The target is a bacterial NTP pyrophosphohydrolase MazG-like domain-containing protein.

Target sequence: MKLTFDWAQRKVDQRVLQHPHGYFPDKKIFEKMIEEEKEIEEALLDYEKTPTKENLKAFKTEIGDELFALVCLANKNNISLEECFNLMMEKNQGRAKNDYKKEEK

Starting nanobody, numbered sequentially along its chain: QVQLVESGGGLVQPGGSLRLSCAASRSISGIYLVGWYRQAPGKERESVASHFRDGVIEYADSVKGRFTISRDNAKNTVYLQMNSLKPEDTAVYYCTTFEKTANLASWGQGTQVTVSS

All structures and binding effects here are computer predictions, not measurements.

## Variant 1: L33R/F52W/F98H

Hypothetically, would L33R/F52W/F98H make this nanobody worse at binding the target, or better?

Prediction: Much worse. In the starting design, our template, L33 in CDR1 and F98 in CDR3 rest against target L17, while F52 in CDR2 lies along target R10 and Q14. The variant cannot be placed reliably on the target. Putting polar side chains beside a leucine may be costly, but the three edits cannot be judged separately here.

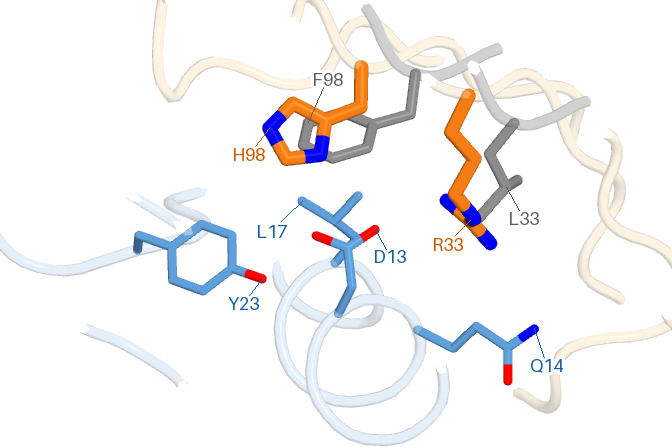
F98H and L33R near target D13, Q14, L17 and Y23, with old side chains in gray, new ones in orange and target residues in blue. These views use one predicted model apiece and draw its polar contacts as dashes; some don't hold up in repeat predictions, and the text doesn't count them.

## Variant 2: V56Y

Would swapping the template for the V56Y variant improve predicted binding?

Prediction: No, it is a setback. Binder V56 in CDR2 sits against target R10, and with tyrosine there, no dependable binding arrangement emerges. The large ring may not fit where the compact valine does.

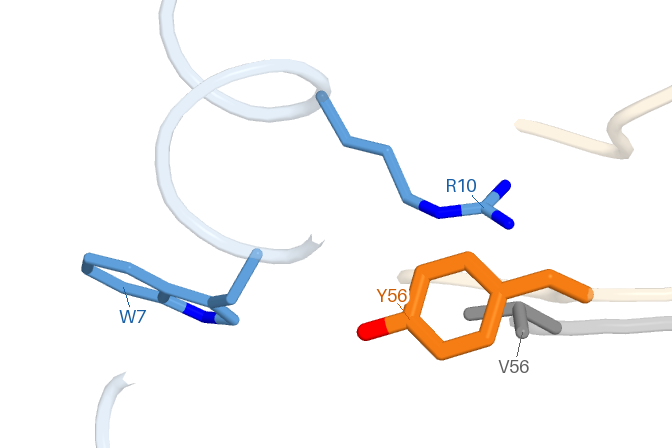
V56Y with target W7 and R10.

## Variant 3: T101H

If T101H were adopted, would it be worth keeping for binding purposes?

Prediction: Not especially; binding barely changes. Threonine and histidine at this CDR3 position both only graze target N78. Binder F98 gains contact with target Y23, and binder K100 with target N75, without apparent benefit. The template stays as it is.

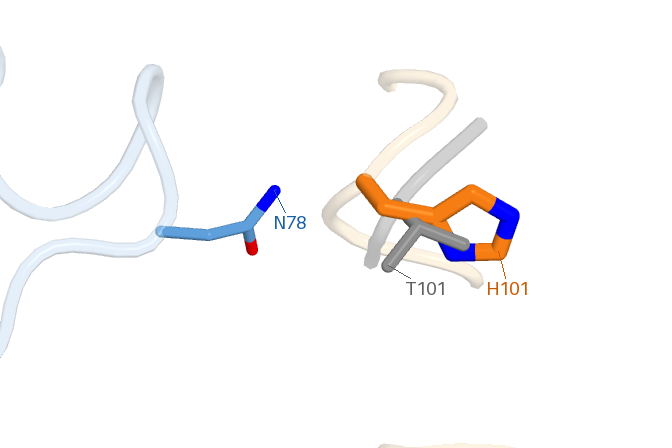
T101H beside target N78.

## Variant 4: L33I

Is L33I expected to be deleterious to binding?

Prediction: No, it is neutral. The CDR1 side chain shifts from target L17 to target D13. Binder D54 gains a salt bridge to target R10, and binder K100 and N103 gain hydrogen bonds to the target backbone at N75 and Y23. Meanwhile, binder F52 loses target Q14, and binder E58 loses its bridge to R10. These changes may cancel out, and the template keeps leucine.

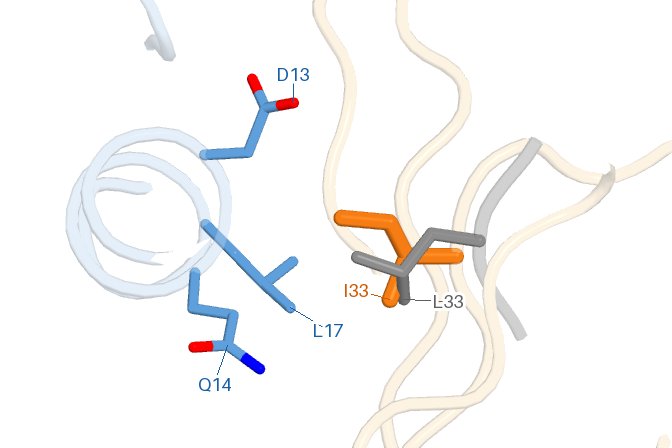
L33I with target D13, Q14 and L17.

## Variant 5: L33Y

May I ask whether L33Y is bad news for predicted binding?

Prediction: Yes, very bad news. With tyrosine replacing the leucine that meets target L17, the nanobody has no convincing position on the target. Since isoleucine is tolerated, the likely difficulty is tyrosine's bulk or its polar hydroxyl.

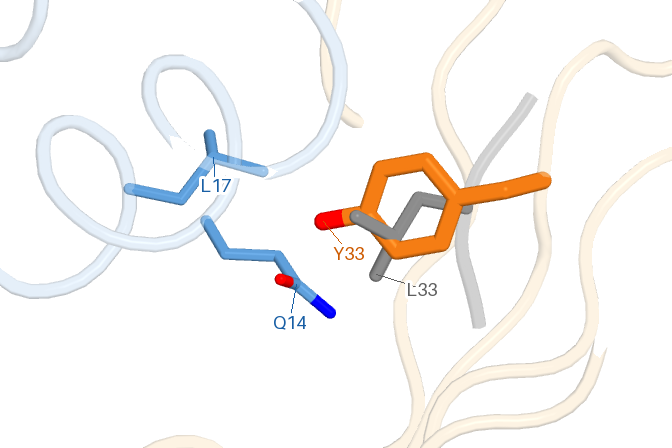
L33Y near target Q14 and L17.

## Variant 6: Y59W

Hypothetically, would Y59W weaken binding or strengthen it?

Prediction: Neither. Binder Y59 in CDR2 has no consistent contact with the target, and tryptophan only brushes target K11. Binder S47 gains a hydrogen bond to target Q14, and binder F98 reaches target Y23. Position 59 seems too peripheral for a larger ring to matter, and the edit is not kept.

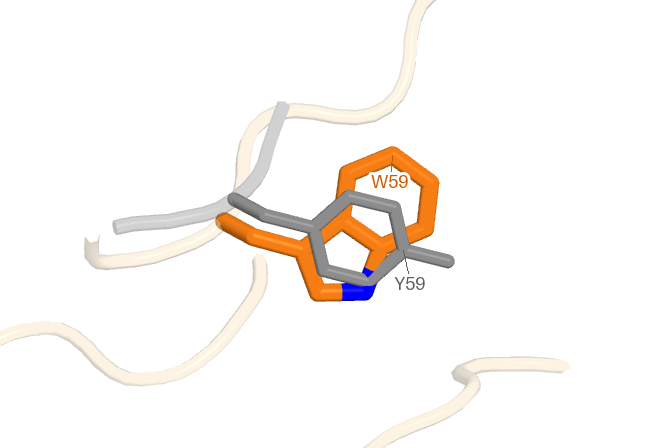
Y59W, with no target residue close enough to be drawn.

## Variant 7: T101D

Would replacing the template with the T101D variant improve our hit?

Prediction: No, it is a lateral change. Aspartate turns threonine's faint contact with target N78 into a hydrogen bond. A bond at the edge of an interface may do little more than replace one with water, which could explain the lack of benefit. The template is unchanged.

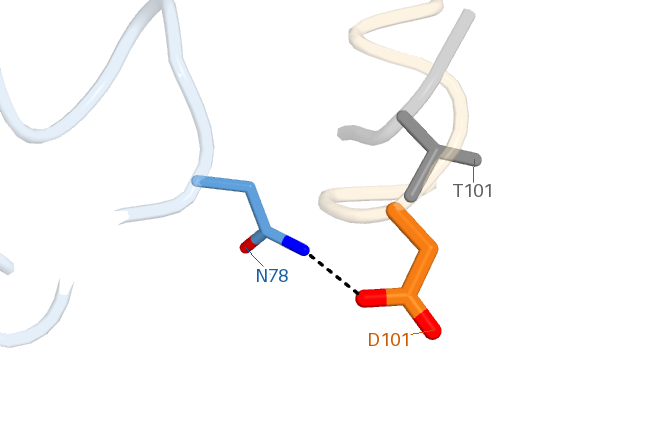
T101D beside target N78.

## Variant 8: T101G

If T101G were adopted, would it earn its place in the modelled complex?

Prediction: Not especially; binding is about the same. Glycine removes the side chain, yet the residue still skims target N78. With histidine, aspartate and glycine all neutral, this side chain appears to contribute little. Threonine stays.

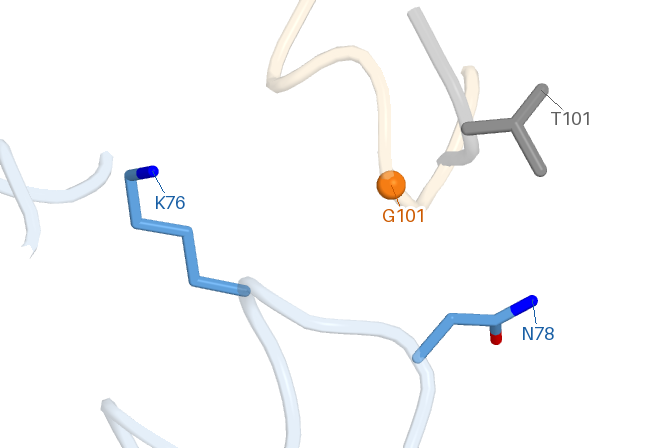
T101G near target K76 and N78.

## Variant 9: E58D

Is E58D predicted to harm binding of the target?

Prediction: No, it is advantageous. Binder E58 in CDR2 forms salt bridges with target R10 and K11. The shorter aspartate keeps the K11 bridge and adds a hydrogen bond to target Q14, while binder D54 takes over pairing with R10. Each positive charge now has its own partner, and the shorter acid plausibly fits better between K11 and Q14. This variant becomes the template.

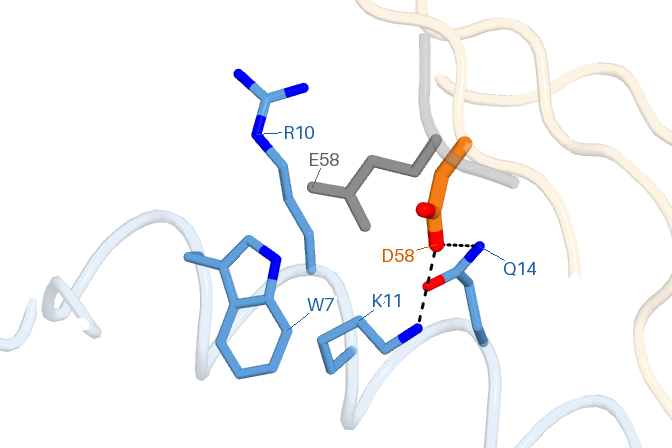
E58D with target W7, R10, K11 and Q14.

## Variant 10: F98L

If you don't mind my asking, is F98L bad news for modelled binding?

Prediction: Yes, it is bad news. Phenylalanine in CDR3 lies against target L17, whereas leucine meets target D13 instead. A new contact between binder N103 and target K76 does not compensate. The broad aromatic ring probably covers the hydrophobic L17 in a way the smaller side chain cannot.

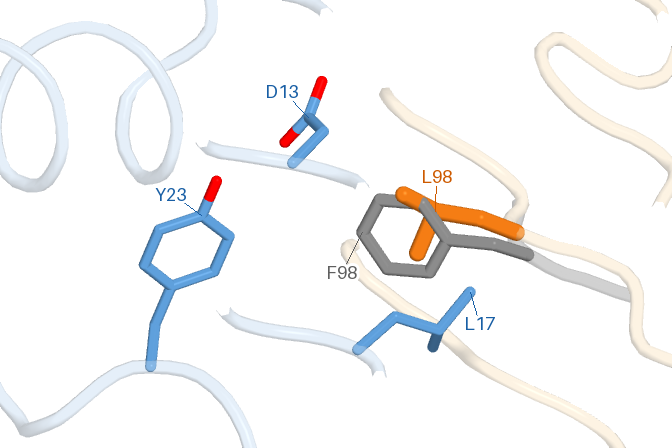
F98L with target D13, L17 and Y23.

## Variant 11: S50N

Hypothetically, would S50N make binding worse or better?

Prediction: Neither better nor worse. Binder S50 in CDR2 hydrogen-bonds to target Q14, and asparagine keeps that bond while fitting more closely against it. Binder S47 and D58 add contacts with Q14, and binder F98 with target Y23. Either small polar residue seems adequate, so the template retains serine.

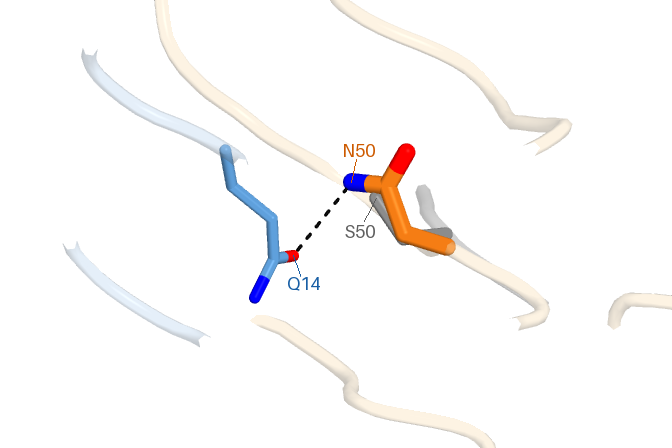
S50N beside target Q14.

## Variant 12: L33R

Would trading the template for the L33R variant improve predicted binding?

Prediction: No, it is a large setback. Replacing the leucine beside target L17 with arginine leaves no trustworthy model of the complex. Together with the tyrosine and isoleucine results, this suggests a preference for a modest, nonpolar side chain. L33R could also be enough to explain variant 1, though the template differs slightly.

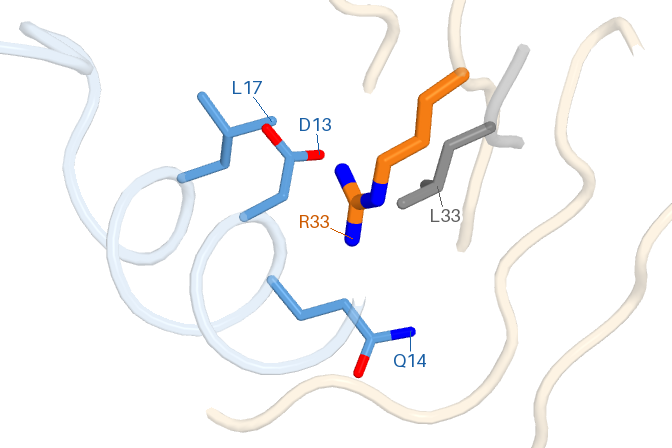
L33R near target D13, Q14 and L17.

## Variant 13: D58E/F98L/T101N

If D58E/F98L/T101N were adopted, would it be worth keeping?

Prediction: No, binding declines sharply. In the template, D58 engages target K11 and Q14, F98 covers target L17, and T101 lightly meets target N78. The variant has no reliable placement. D58E reverses an earlier gain and F98L is unfavorable alone, so their costs may add up. The part played by T101N is unknown.

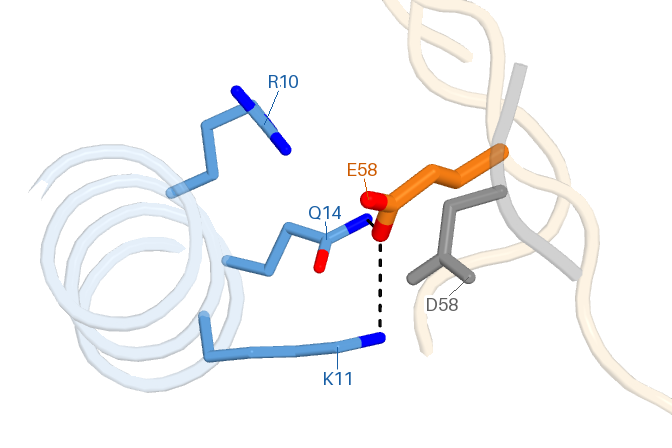
D58E with target R10, K11 and Q14.

## Variant 14: D58G

Is D58G expected to be deleterious to binding?

Prediction: Yes, severely. Glycine can make neither aspartate's salt bridge to target K11 nor its hydrogen bond to target Q14, and the binding arrangement becomes uncertain. Both acids support a modelled complex, which points to the carboxylate as an anchor. Glycine's extra backbone flexibility may also hurt.

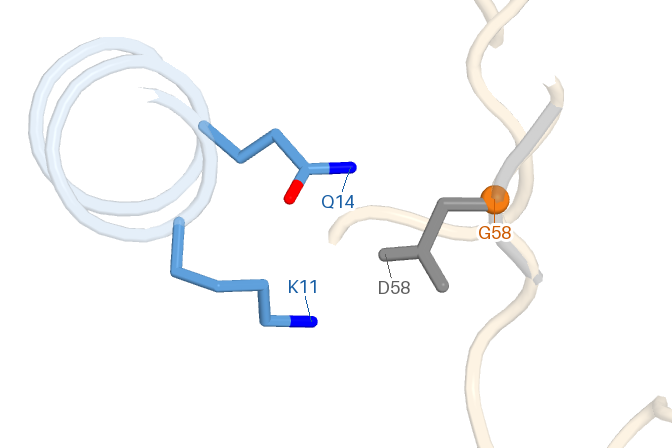
D58G near target K11 and Q14, with the variant laid onto the earlier design's pose.

## Variant 15: Y32V/F52L/T101F

May I ask whether Y32V/F52L/T101F bodes ill for predicted binding?

Prediction: Yes, very much so. Binder Y32 in CDR1 leans on target D13 and hydrogen-bonds to it, binder F52 spans target R10 and Q14, and binder T101 grazes target N78. After the edits, no credible complex is found. Losing two interface rings and a hydroxyl is a plausible cause, although no edit is isolated.

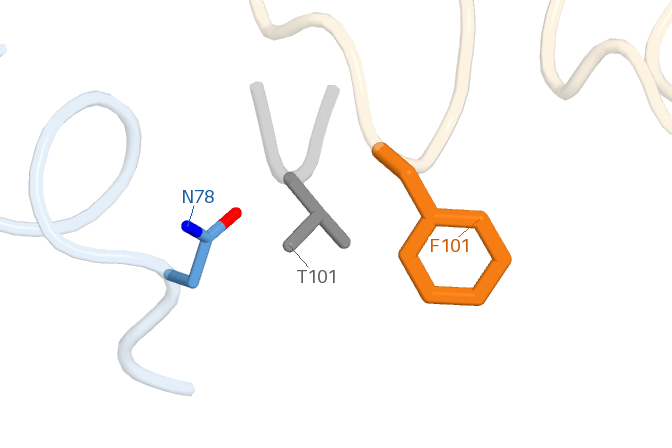
T101F near target N78, with the variant laid onto the earlier design's pose.

## Variant 16: F52W

Hypothetically, would F52W leave the nanobody worse at binding, or better?

Prediction: Better. Phenylalanine contacts target R10 and Q14, while tryptophan keeps R10 and reaches target W7. Binder D58 also meets W7 and binder S47 settles against Q14, although binder L33 loses target L17. The larger ring system likely suits the aromatic W7 and the long arginine side chain. Its presence in variant 1 had concealed this benefit. F52W joins E58D in the template.

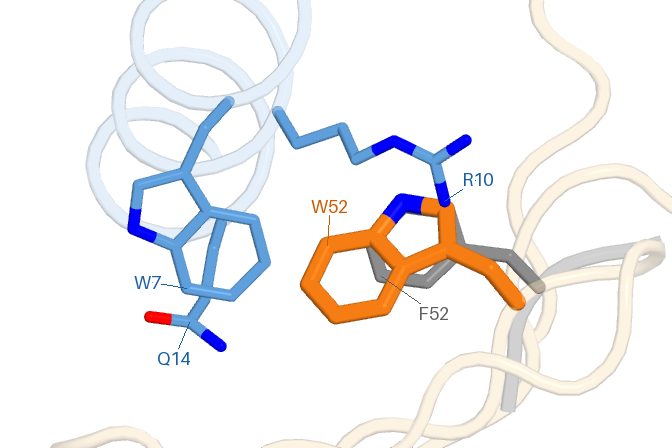
F52W with target W7, R10 and Q14.

## Variant 17: V56L/T101Q/N103V

Would swapping the template for the V56L/T101Q/N103V variant improve our hit?

Prediction: No, it is a major setback. In the template, V56 lightly touches target W7 and R10, the T101 backbone hydrogen-bonds to target N78, and N103 bonds to the backbone of target K76.

The variant docks differently. Binder L56 brushes target K28, and binder V103 has no steady partner. Binder Q101 sits among target V16, Y23, F24, F68 and C72, bonding to the F24 backbone. Valine's inability to make asparagine's hydrogen bond may contribute, but the shift cannot be pinned on one edit.

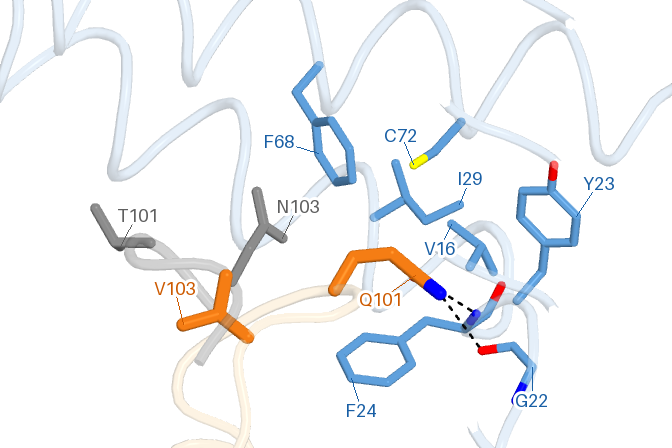
T101Q and N103V with target V16, G22, Y23, F24, I29, F68 and C72, the old binder laid onto the new pose.

## Variant 18: T96L/F98Y/N103Q

If T96L/F98Y/N103Q were adopted, would it be worth keeping for binding purposes?

Prediction: Yes, binding improves. All three edits lie in CDR3. Threonine 96 has no steady contact, whereas leucine just reaches target L17. Binder Y98 preserves phenylalanine's contacts with target D13 and L17. Binder Q103 keeps the hydrogen bond to the backbone of target K76 and also lies against that residue.

Elsewhere, binder V56 closes on target W7, and binder K100 hydrogen-bonds to target N75. Extending side chains while preserving the ring and the amide may give a closer fit, but no single edit can take the credit. All three enter the template.

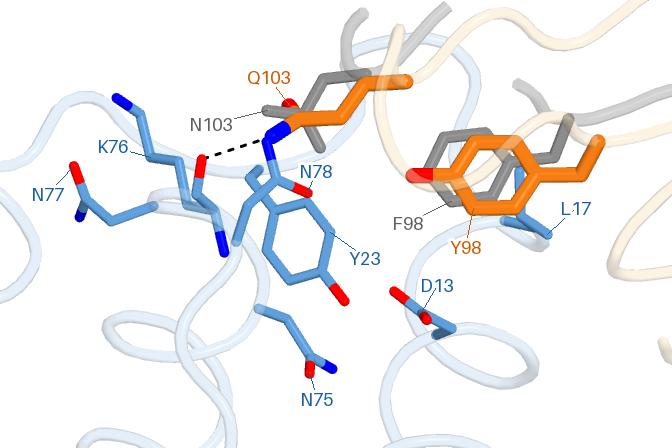
N103Q and F98Y with target D13, L17, Y23, N75, K76, N77 and N78.

## Variant 19: W52F/D58E/Q103N

Is W52F/D58E/Q103N predicted to be deleterious to binding?

Prediction: Yes, strongly. Binder F52 contacts target R10 and Q14 but no longer W7. Binder E58 bridges target R10 and K11, giving up aspartate's contacts with W7 and Q14. Binder N103 retains the bond to the target K76 backbone but loses the closer packing.

Binder V56 also moves from W7 to R10, binder D54 loses its bridge to R10, and binder S47 loses its packing against Q14. Two individually helpful edits are undone, which probably explains much of the decline, and the template stands.

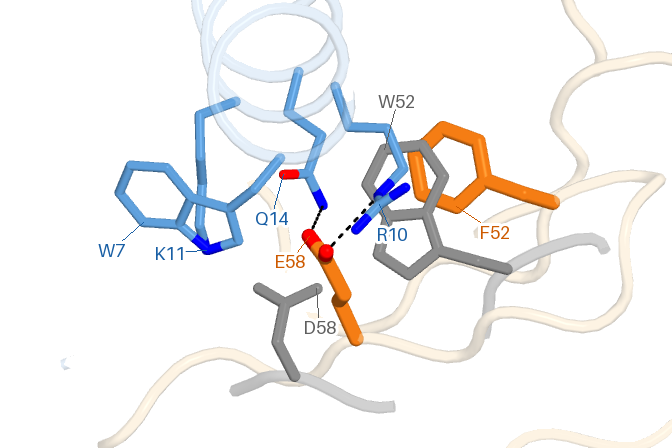
D58E and W52F with target W7, R10, K11 and Q14.

## What the predictions favor

The best design is variant 18, carrying F52W/E58D/T96L/F98Y/N103Q. It is predicted to bind far better than the starting nanobody, with moderate confidence in the modelled interface.

Final sequence: QVQLVESGGGLVQPGGSLRLSCAASRSISGIYLVGWYRQAPGKERESVASHWRDGVIDYADSVKGRFTISRDNAKNTVYLQMNSLKPEDTAVYYCLTYEKTAQLASWGQGTQVTVSS

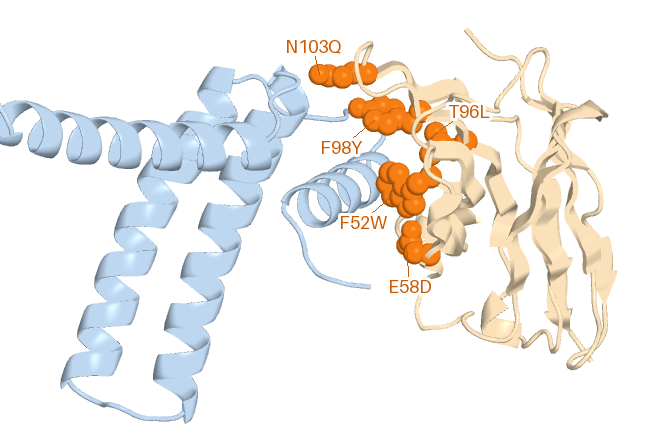
The whole final complex, with the target in pale blue, the binder in pale orange and side chains that differ from the start as orange spheres.

The modelled interface centers on the target helix from W7 to Q18. At its W7 end, the predictions favor a large aromatic at binder position 52, with tryptophan contacting target W7 and R10, and a compact valine at 56. Acids suit the positive charges there: binder D54 pairs with target R10, while binder D58, preferred over glutamate, links target K11 and Q14. Small polar residues at binder positions 47 and 50 also serve Q14.

Farther along, target L17 appears to want aromatic cover, supplied by binder Y98 and the framework residues Y37 and W107. Binder Y32 and K100 give target D13 a hydrogen bond and a salt bridge, and binder Y37, E44 and R45 meet target Q18. An amide at binder position 103 bonds to the target K76 backbone, though glutamine's advantage is seen only alongside other edits.

The predictions argue against arginine or tyrosine at binder position 33, tyrosine at 56, glycine at 58 and leucine at 98. The single edits tried at 50, 59 and 101 offer no computed gain, even when they add contacts.